Target, a bacterial ABM domain-containing protein: MSFVAISKVKFPPALKEAIHAFGLEMVAEAKSQAGLISISFHQSHDENETMMYWEWESQEDHERCMQSEDWNVLMKKSGTLFQSSDVVFSIQTYNRLA

Starting design, an 88-residue minibinder: MTHAERLARDTQELLDEAEAVLEAKIARVEARGGDARKLKAFRNLLNIVDELQAELEDYLEYGGDIDALHEIWASAQFWLNVVEGIPD

The two are predicted to dock like this:
Amino acid sequence: MSFVAISKVKFPPALKEAIHAFGLEMVAEAKSQAGLISISFHQSHDENETMMYWEWESQEDHERCMQSEDWNVLMKKSGTLFQSSDVVFSIQTYNRLA
Amino acid sequence: MTHAERLARDTQELLDEAEAVLEAKIARVEARGGDARKLKAFRNLLNIVDELQAELEDYLEYGGDIDALHEIWASAQFWLNVVEGIPD
Repeated sequence: MSFVAISKVKFPPALKEAIHAFGLEMVAEAKSQAGLISISFHQSHDENETMMYWEWESQEDHERCMQSEDWNVLMKKSGTLFQSSDVVFSIQTYNRLA
Repeated sequence: MTHAERLARDTQELLDEAEAVLEAKIARVEARGGDARKLKAFRNLLNIVDELQAELEDYLEYGGDIDALHEIWASAQFWLNVVEGIPD
């Protein structure tokens, strides 16, 4: 049964383009990672939140991705985007039922 | 050691490291005259790390689903990278 992660970022309007660019870099990097089944990147209708849907063959594959050097380099490059208290990050995980 | 025990230990190590990195960055900023914007940002990040530490402590005290622990671990990994990526 596949492993799903959903991450969300809320942000003020001024950061929208930077958050979008970062999300697209995440998509590109994730596609090079072993065990990824699918990834999709979404914007809320009011444009104040993005959502990333990740599907992995296993929880271990997700853990391995997040510990990889290429992934961590990308996350560090984007650190200044998340320094403001107006930017909120969350992640939840699921087993895919259907 | 079970996977849950290993994951909890790894989460604690990530949070401890994030706190140490933030305290060192705050100390360097203060030594250079205390740039108020940088201090506010680093102190906000300390609050986020403190909240994750509280979540981990709740898991350790009351137990929980390994999936809940995995979410705390993923957040800790993300925030350590953020903290390390912000220049002081």

All structures and outcomes described here were computed, and none was confirmed by experiment.

The first design carried the binder mutations Leu45Pro, Trp73Tyr and Phe78Met, and ranked worse than the starting sequence. On binder helix 3, Tyr73 still lay against the target's Glu63 and Met66 and now hydrogen-bonded to its Gln67. Met78 retained the target's Phe82 and Phe89 but lost Met75, which the phenyl ring had reached. Pro45 touched target Gln83, although a proline may have strained helix 2. The loss could not be assigned to any one mutation.

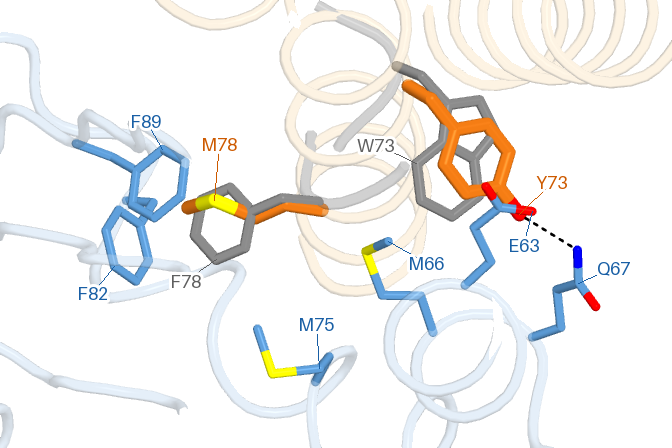
Trp73Tyr and Phe78Met near target Glu63, Met66, Gln67, Met75, Phe82 and Phe89, with old side chains in gray, new ones in orange and target residues in blue. Dashes in these pictures mark polar contacts in a single prediction; only those that persist from model to model count as bonds in the text.

Asn44His, Gln77Arg and Ile86Val together left the modelled interface about as good as before. His44 rested on the target's Ser85, as asparagine had. The longer Arg77 added target Gln67 to its contact with Met66, while the shorter Val86, in the binder's terminal loop, kept target Gly79 and Gln83 but no longer reached Thr80. The starting design remained the incumbent.

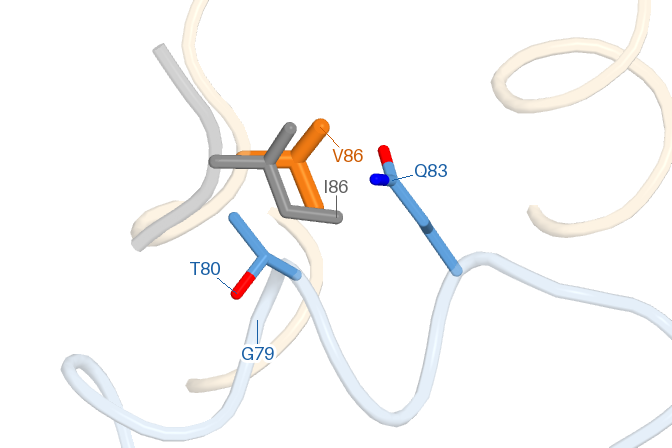
Ile86Val beside target Gly79, Thr80 and Gln83.

Combining Ala41Gln with Ala74Val was predicted to diminish binding. Gln41, on helix 2, met target Gln83 just as alanine had. Val74 stayed against the target's Ile91 but exchanged Met66 for His62, and the binder's His70 lost its packing against that same histidine. Binder Asn44 and Val82 also lost contacts, suggesting a small shift in the fit. Neither mutation was kept.

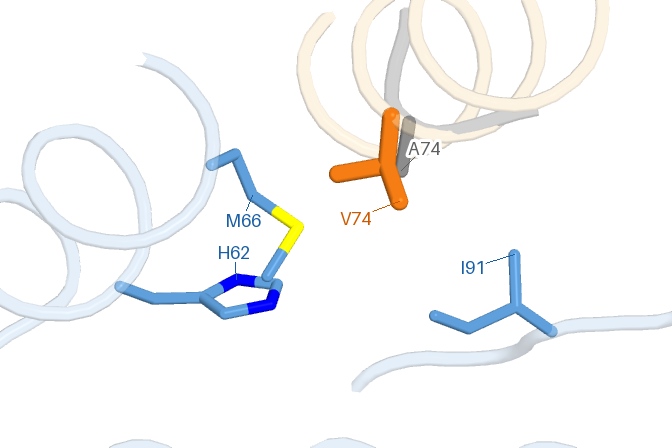
Ala74Val among target His62, Met66 and Ile91.

A design with His3Arg, Lys40Ala and Asp65Ser gave a predicted gain and became the incumbent. On helix 1, His3 had hydrogen-bonded to the target's Glu63. Arg3 instead formed salt bridges with target Glu60 and Glu63 and a hydrogen bond to Gln59, as suits a long, positive side chain facing an acidic patch. Binder Asp67 also bonded to target Gln59, while binder His70 gave up some contacts nearby. Positions 40 and 65 had no persistent target contact before or after, making arginine the likeliest source of the gain.

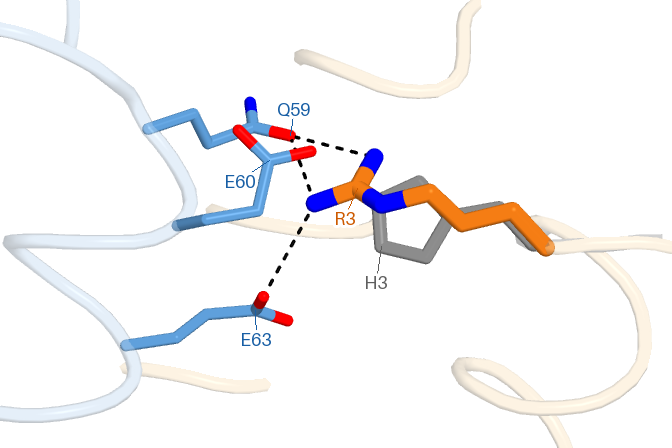
His3Arg facing target Gln59, Glu60 and Glu63.

With Trp73Glu and Phe78Trp, the modelled interface deteriorated sharply. No reliable binding arrangement emerged, so only the old contacts offered clues. Glutamate put a negative charge where an aromatic ring had covered the target's Glu63, Met66 and Gln67. Tryptophan may also have been too large for the space that Phe78 occupied among target Met75, Phe82 and Phe89.

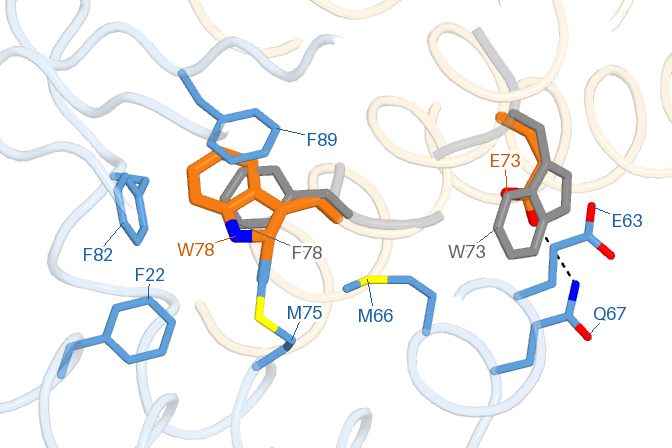
Phe78Trp and Trp73Glu with target residues including Glu63, Met66, Met75, Phe82 and Phe89.

Glu17Arg, Ala41Gln and Gln77Arg, introduced together, ranked worse than the incumbent. Position 17 made no lasting contact in either form, and Gln41 again lay against target Gln83. Arg77 kept the target's Met66 and reached Gln67, but lacked the hydrogen bond to Asn72 that glutamine made in this incumbent. Both designs containing Ala41Gln had now fallen behind, which cast suspicion on it, although its contacts gave no explanation.

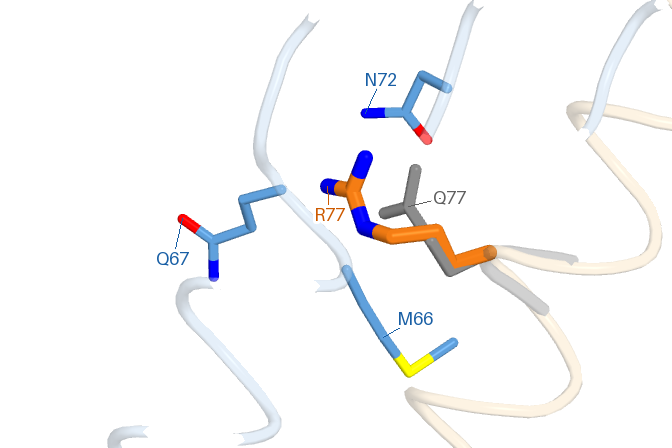
Gln77Arg near target Met66, Gln67 and Asn72.

The pair Ala74Glu and Glu84Met produced a large predicted loss. Glu74 hydrogen-bonded to the target's His62, but brought a carboxylate against the nonpolar Met66 and Ile91, where shedding water was probably costly. Met84 still touched target Lys76 but could not form the salt bridge that glutamate had made. Binder Arg3 also lost its salt bridge to target Glu60.

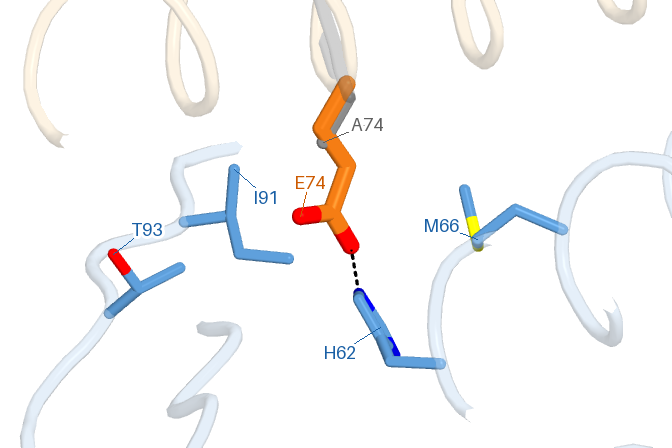
Ala74Glu among target His62, Met66, Ile91 and Thr93.

Asn44His with Trp73Phe was predicted to boost binding, and both mutations passed into the new incumbent. His44 kept the contact with target Ser85, and Phe73 covered the target's Glu63, Met66 and Gln67 as tryptophan had. Binder Leu7 and His70 gained packing against target Glu63 and His62, respectively, so the smaller ring may have let the helices settle more snugly. Asn44His had earlier appeared in a neutral design, which pointed toward Trp73Phe without isolating it.

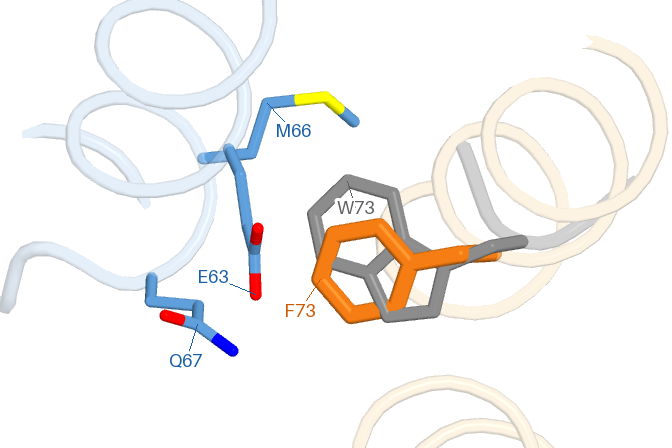
Trp73Phe against target Glu63, Met66 and Gln67.

The design bearing Glu71Ser and Val82Phe ranked far worse, and its placement on the target was uncertain. Glu71 had lain along the target's strand residues Gln92 and Thr93, hydrogen-bonding to both the backbone and side chain of Thr93, and serine was probably too short to do so. Binder Val82 had fitted against the target's Gly79 and Phe82, where a phenyl ring may have lacked room.

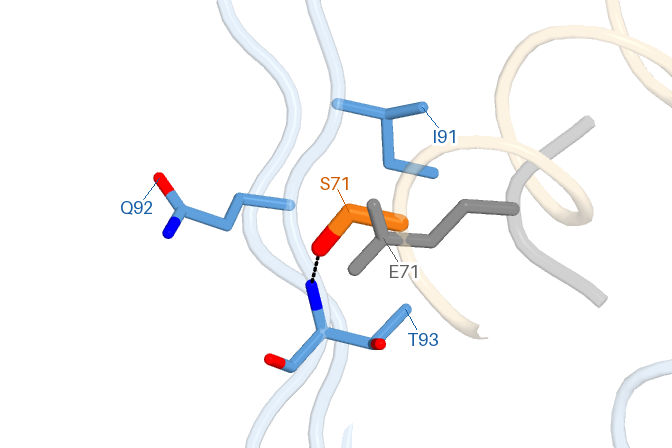
Glu71Ser next to target Ile91, Gln92 and Thr93.

Glu61Arg, Gln77Arg and Ile86Val brought no appreciable predicted change, and the incumbent stood. Position 61 had no consistent contact with either charge. Arg77 held the target's Met66 and also touched Asn72, while Val86 again relinquished target Thr80. The mutations at 77 and 86 thus appeared tolerated together on a second background.

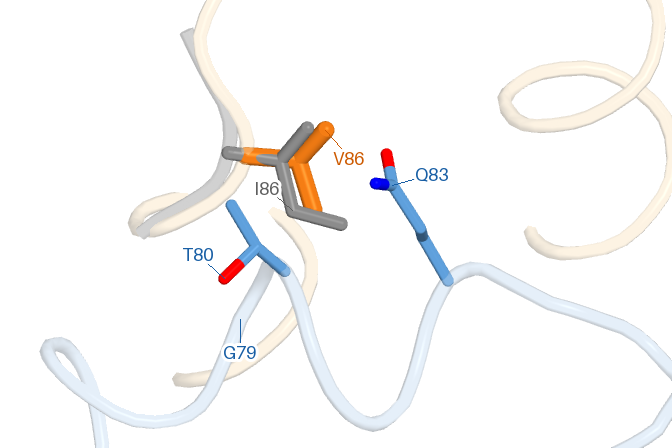
Ile86Val with target Gly79, Thr80 and Gln83.

The modelled interface deteriorated on introducing Asp67Gln, Phe73His and Gln77Glu. The binder's new Gln67 preserved the hydrogen bond to target Gln59, and Glu77 stayed on target Met66. His73, however, only grazed the target's Gln67 and left Glu63 and Met66, suggesting that a smaller, polar ring covered this surface poorly. Helix 1 also lost contacts, including the salt bridge from binder Arg6 to target Glu63.

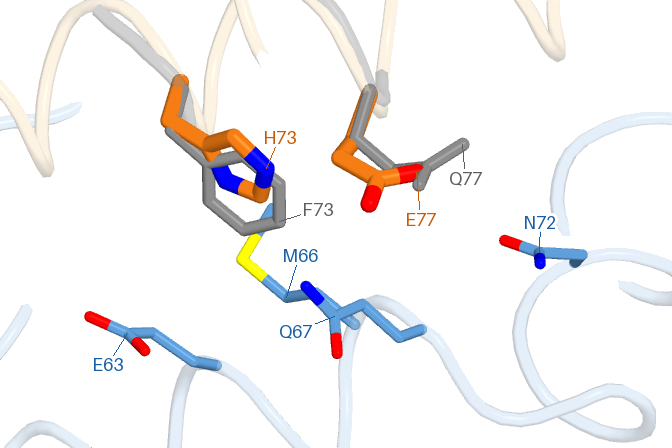
Gln77Glu and Phe73His near target Glu63, Met66, Gln67 and Asn72.

Ser75Ile and Gly85Asp were predicted to diminish binding greatly, and no dependable complex was obtained. Both original residues made only marginal contact, Ser75 with the target's Ile91 and Gly85 with its Lys76 and Thr80. Their small size may have allowed helix 3 to approach closely, and glycine may also have eased the turn at its end, but the contacts did not establish a cause.

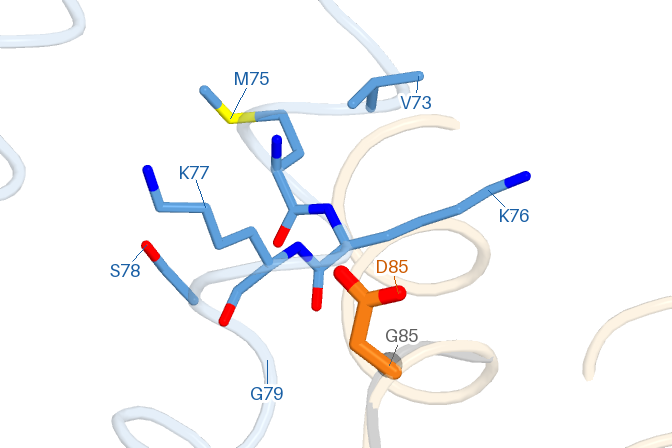
Gly85Asp, with the variant laid onto the earlier design's pose, near target residues including Met75, Lys76 and Gly79.

A predicted loss followed Asp67Leu and Glu71His. Leu67 traded the hydrogen bond to target Gln59 for nonpolar contact with target Phe3. His71 bonded to the backbone of the target's Ile91 but abandoned Gln92 and Thr93. Along with the earlier serine variant, this suggested that glutamate's reach and hydrogen-bond acceptors suited the strand, though neither replacement was tested alone.

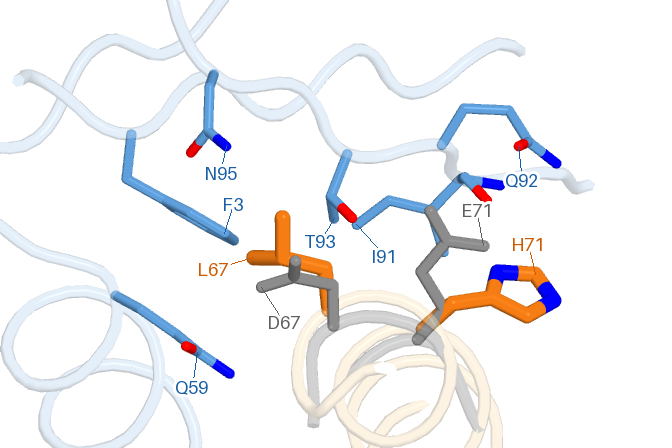
Glu71His and Asp67Leu with target residues including Phe3, Gln59, Ile91, Gln92 and Thr93.

Arg3His and His44Asn, both reversions, were combined with Ile86Val and ranked worse than the incumbent. His3 touched the target's Glu60 and hydrogen-bonded to Glu63, but the salt bridges and the bond to Gln59 disappeared. Asn44 kept target Ser85, and Val86 once more lost target Thr80. Since Asn44His and Ile86Val had both featured in neutral designs, removal of the arginine was the most plausible cause.

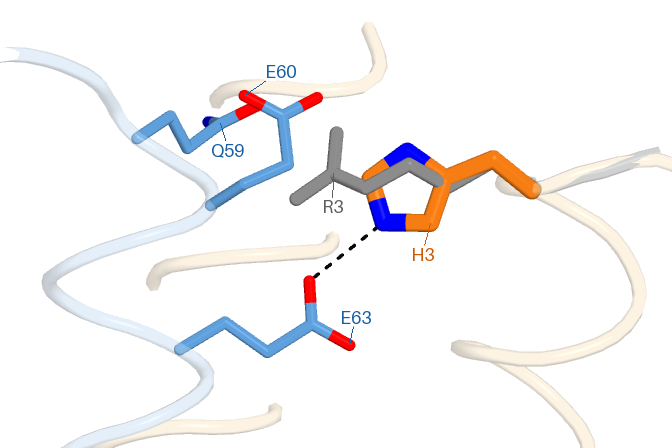
Arg3His opposite target Gln59, Glu60 and Glu63.

A design with Glu23Asp, Ala74Ile and Gln77Arg ranked about level with the incumbent and was not adopted. Position 23 made no stable contact, and Arg77 lay on the target's Met66 and Asn72. Ile74 kept target Met66 while exchanging Ile91 for His62. Position 74 could therefore accept a larger nonpolar residue in this setting, so bulk alone was unlikely to explain the earlier results with valine and glutamate.

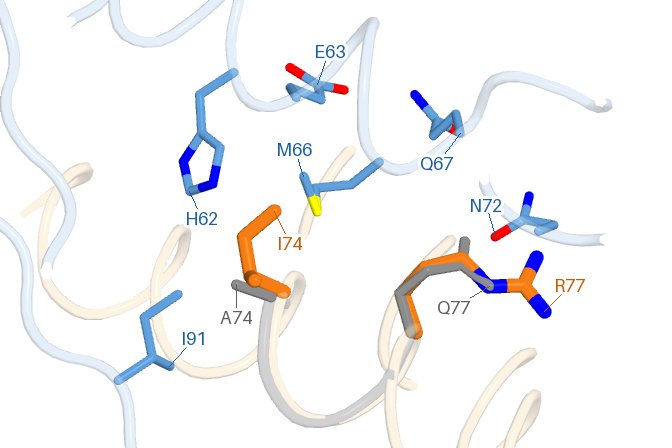
Ala74Ile and Gln77Arg with target residues including His62, Met66, Asn72 and Ile91.

Arg6Ile together with Glu84Asp caused a large predicted loss, and the binder adopted a different pose. Arg6 had formed a salt bridge with the target's Glu63, and Glu84 with its Lys76, whereas neither replacement held a steady contact. Isoleucine lacked the charge, and aspartate kept it on a shorter side chain. These ion pairs, lying toward opposite ends of the interface, may have helped to orient the binder.

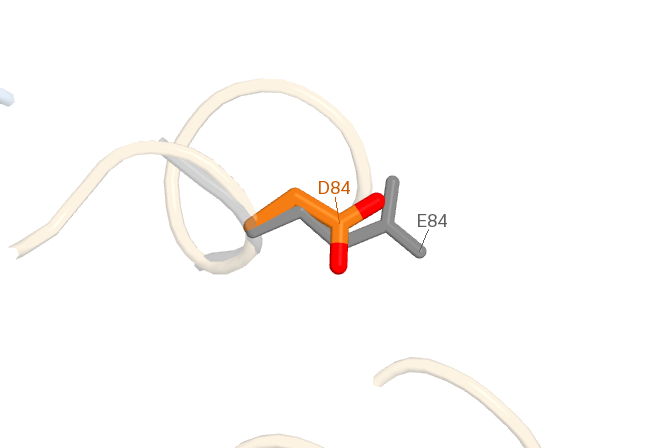
Glu84Asp, with the old binder laid onto the new pose and no target residue near enough to be drawn.

The modelled interface deteriorated markedly with Arg3Lys and Asn81Tyr. Lys3 kept the salt bridge to target Glu60 but lost Glu63 and Gln59, perhaps because its amine could not span partners as arginine's broad guanidinium group had. Tyr81 still lay against the target's Asn72 and Met75, but lost the hydrogen bond to Asn72 and the contact with Lys76. Either mutation could have contributed.

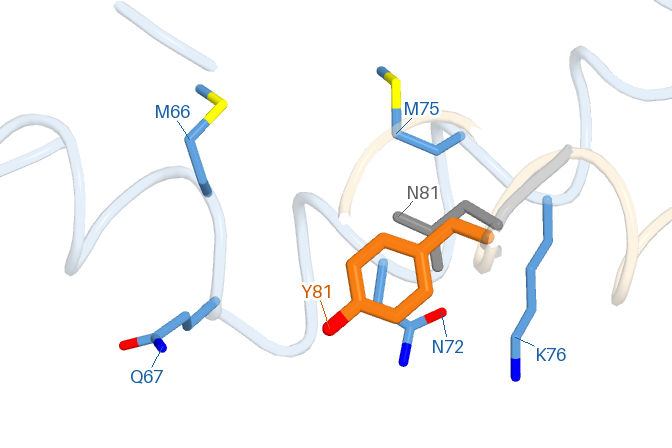
Asn81Tyr near target residues including Asn72, Met75 and Lys76.

His44Tyr and Ile86Ala ranked worse than the incumbent. Tyr44 spread from the target's Ser85 onto Gln83 and Ser84, while Ala86 retained only Gln83, giving up Gly79 and Thr80. Binder Val82 also lost target Gly79. Valine at 86 had preserved both contacts with that glycine, so alanine may have been too small to maintain the packing there.

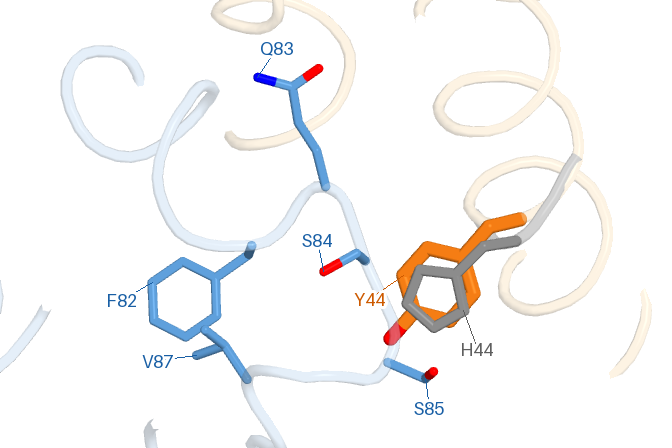
His44Tyr beside target residues including Gln83, Ser84 and Ser85.

The best design overall carried His3Arg, Lys40Ala, Asn44His, Asp65Ser and Trp73Phe. It ranked far better than the starting design, and its interface was predicted with confidence.

Final sequence: MTRAERLARDTQELLDEAEAVLEAKIARVEARGGDARKLAAFRHLLNIVDELQAELEDYLEYGGSIDALHEIFASAQFWLNVVEGIPD

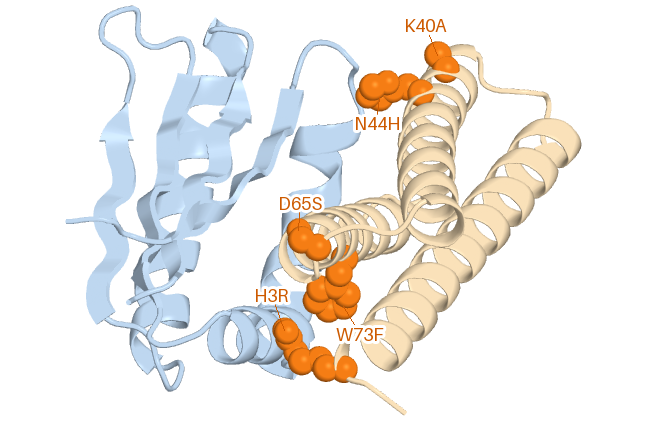
The whole final complex, with the target in pale blue, the binder in pale orange and side chains that differ from the start as orange spheres.

The predictions favored a binder whose helix 3 presented nonpolar side chains to the target: Phe73 over Met66, alanine or isoleucine at 74 beside it, and Phe78, Trp79 and Val82 around the patch formed by target Met75, Gly79, Phe82 and Phe89. Isoleucine or valine at 86 extended this packing. Polar contacts surrounded that core, with binder Arg3 and Arg6 facing the target's acidic Glu60 and Glu63 patch, His70 bonding to target His62, Glu71 to target Thr93, Asn81 to target Asn72, and Glu84 pairing with target Lys76. Position 77 tolerated glutamine or arginine.

Because mutations always came in groups, the cautions were likewise inferences. The models disfavored designs with negative charge at 73 or 74, a polar ring at 73, added bulk at 41, 75, 78, 81, 82 or 85, or loss of the charge or reach of the side chains at 3, 6, 71 and 84.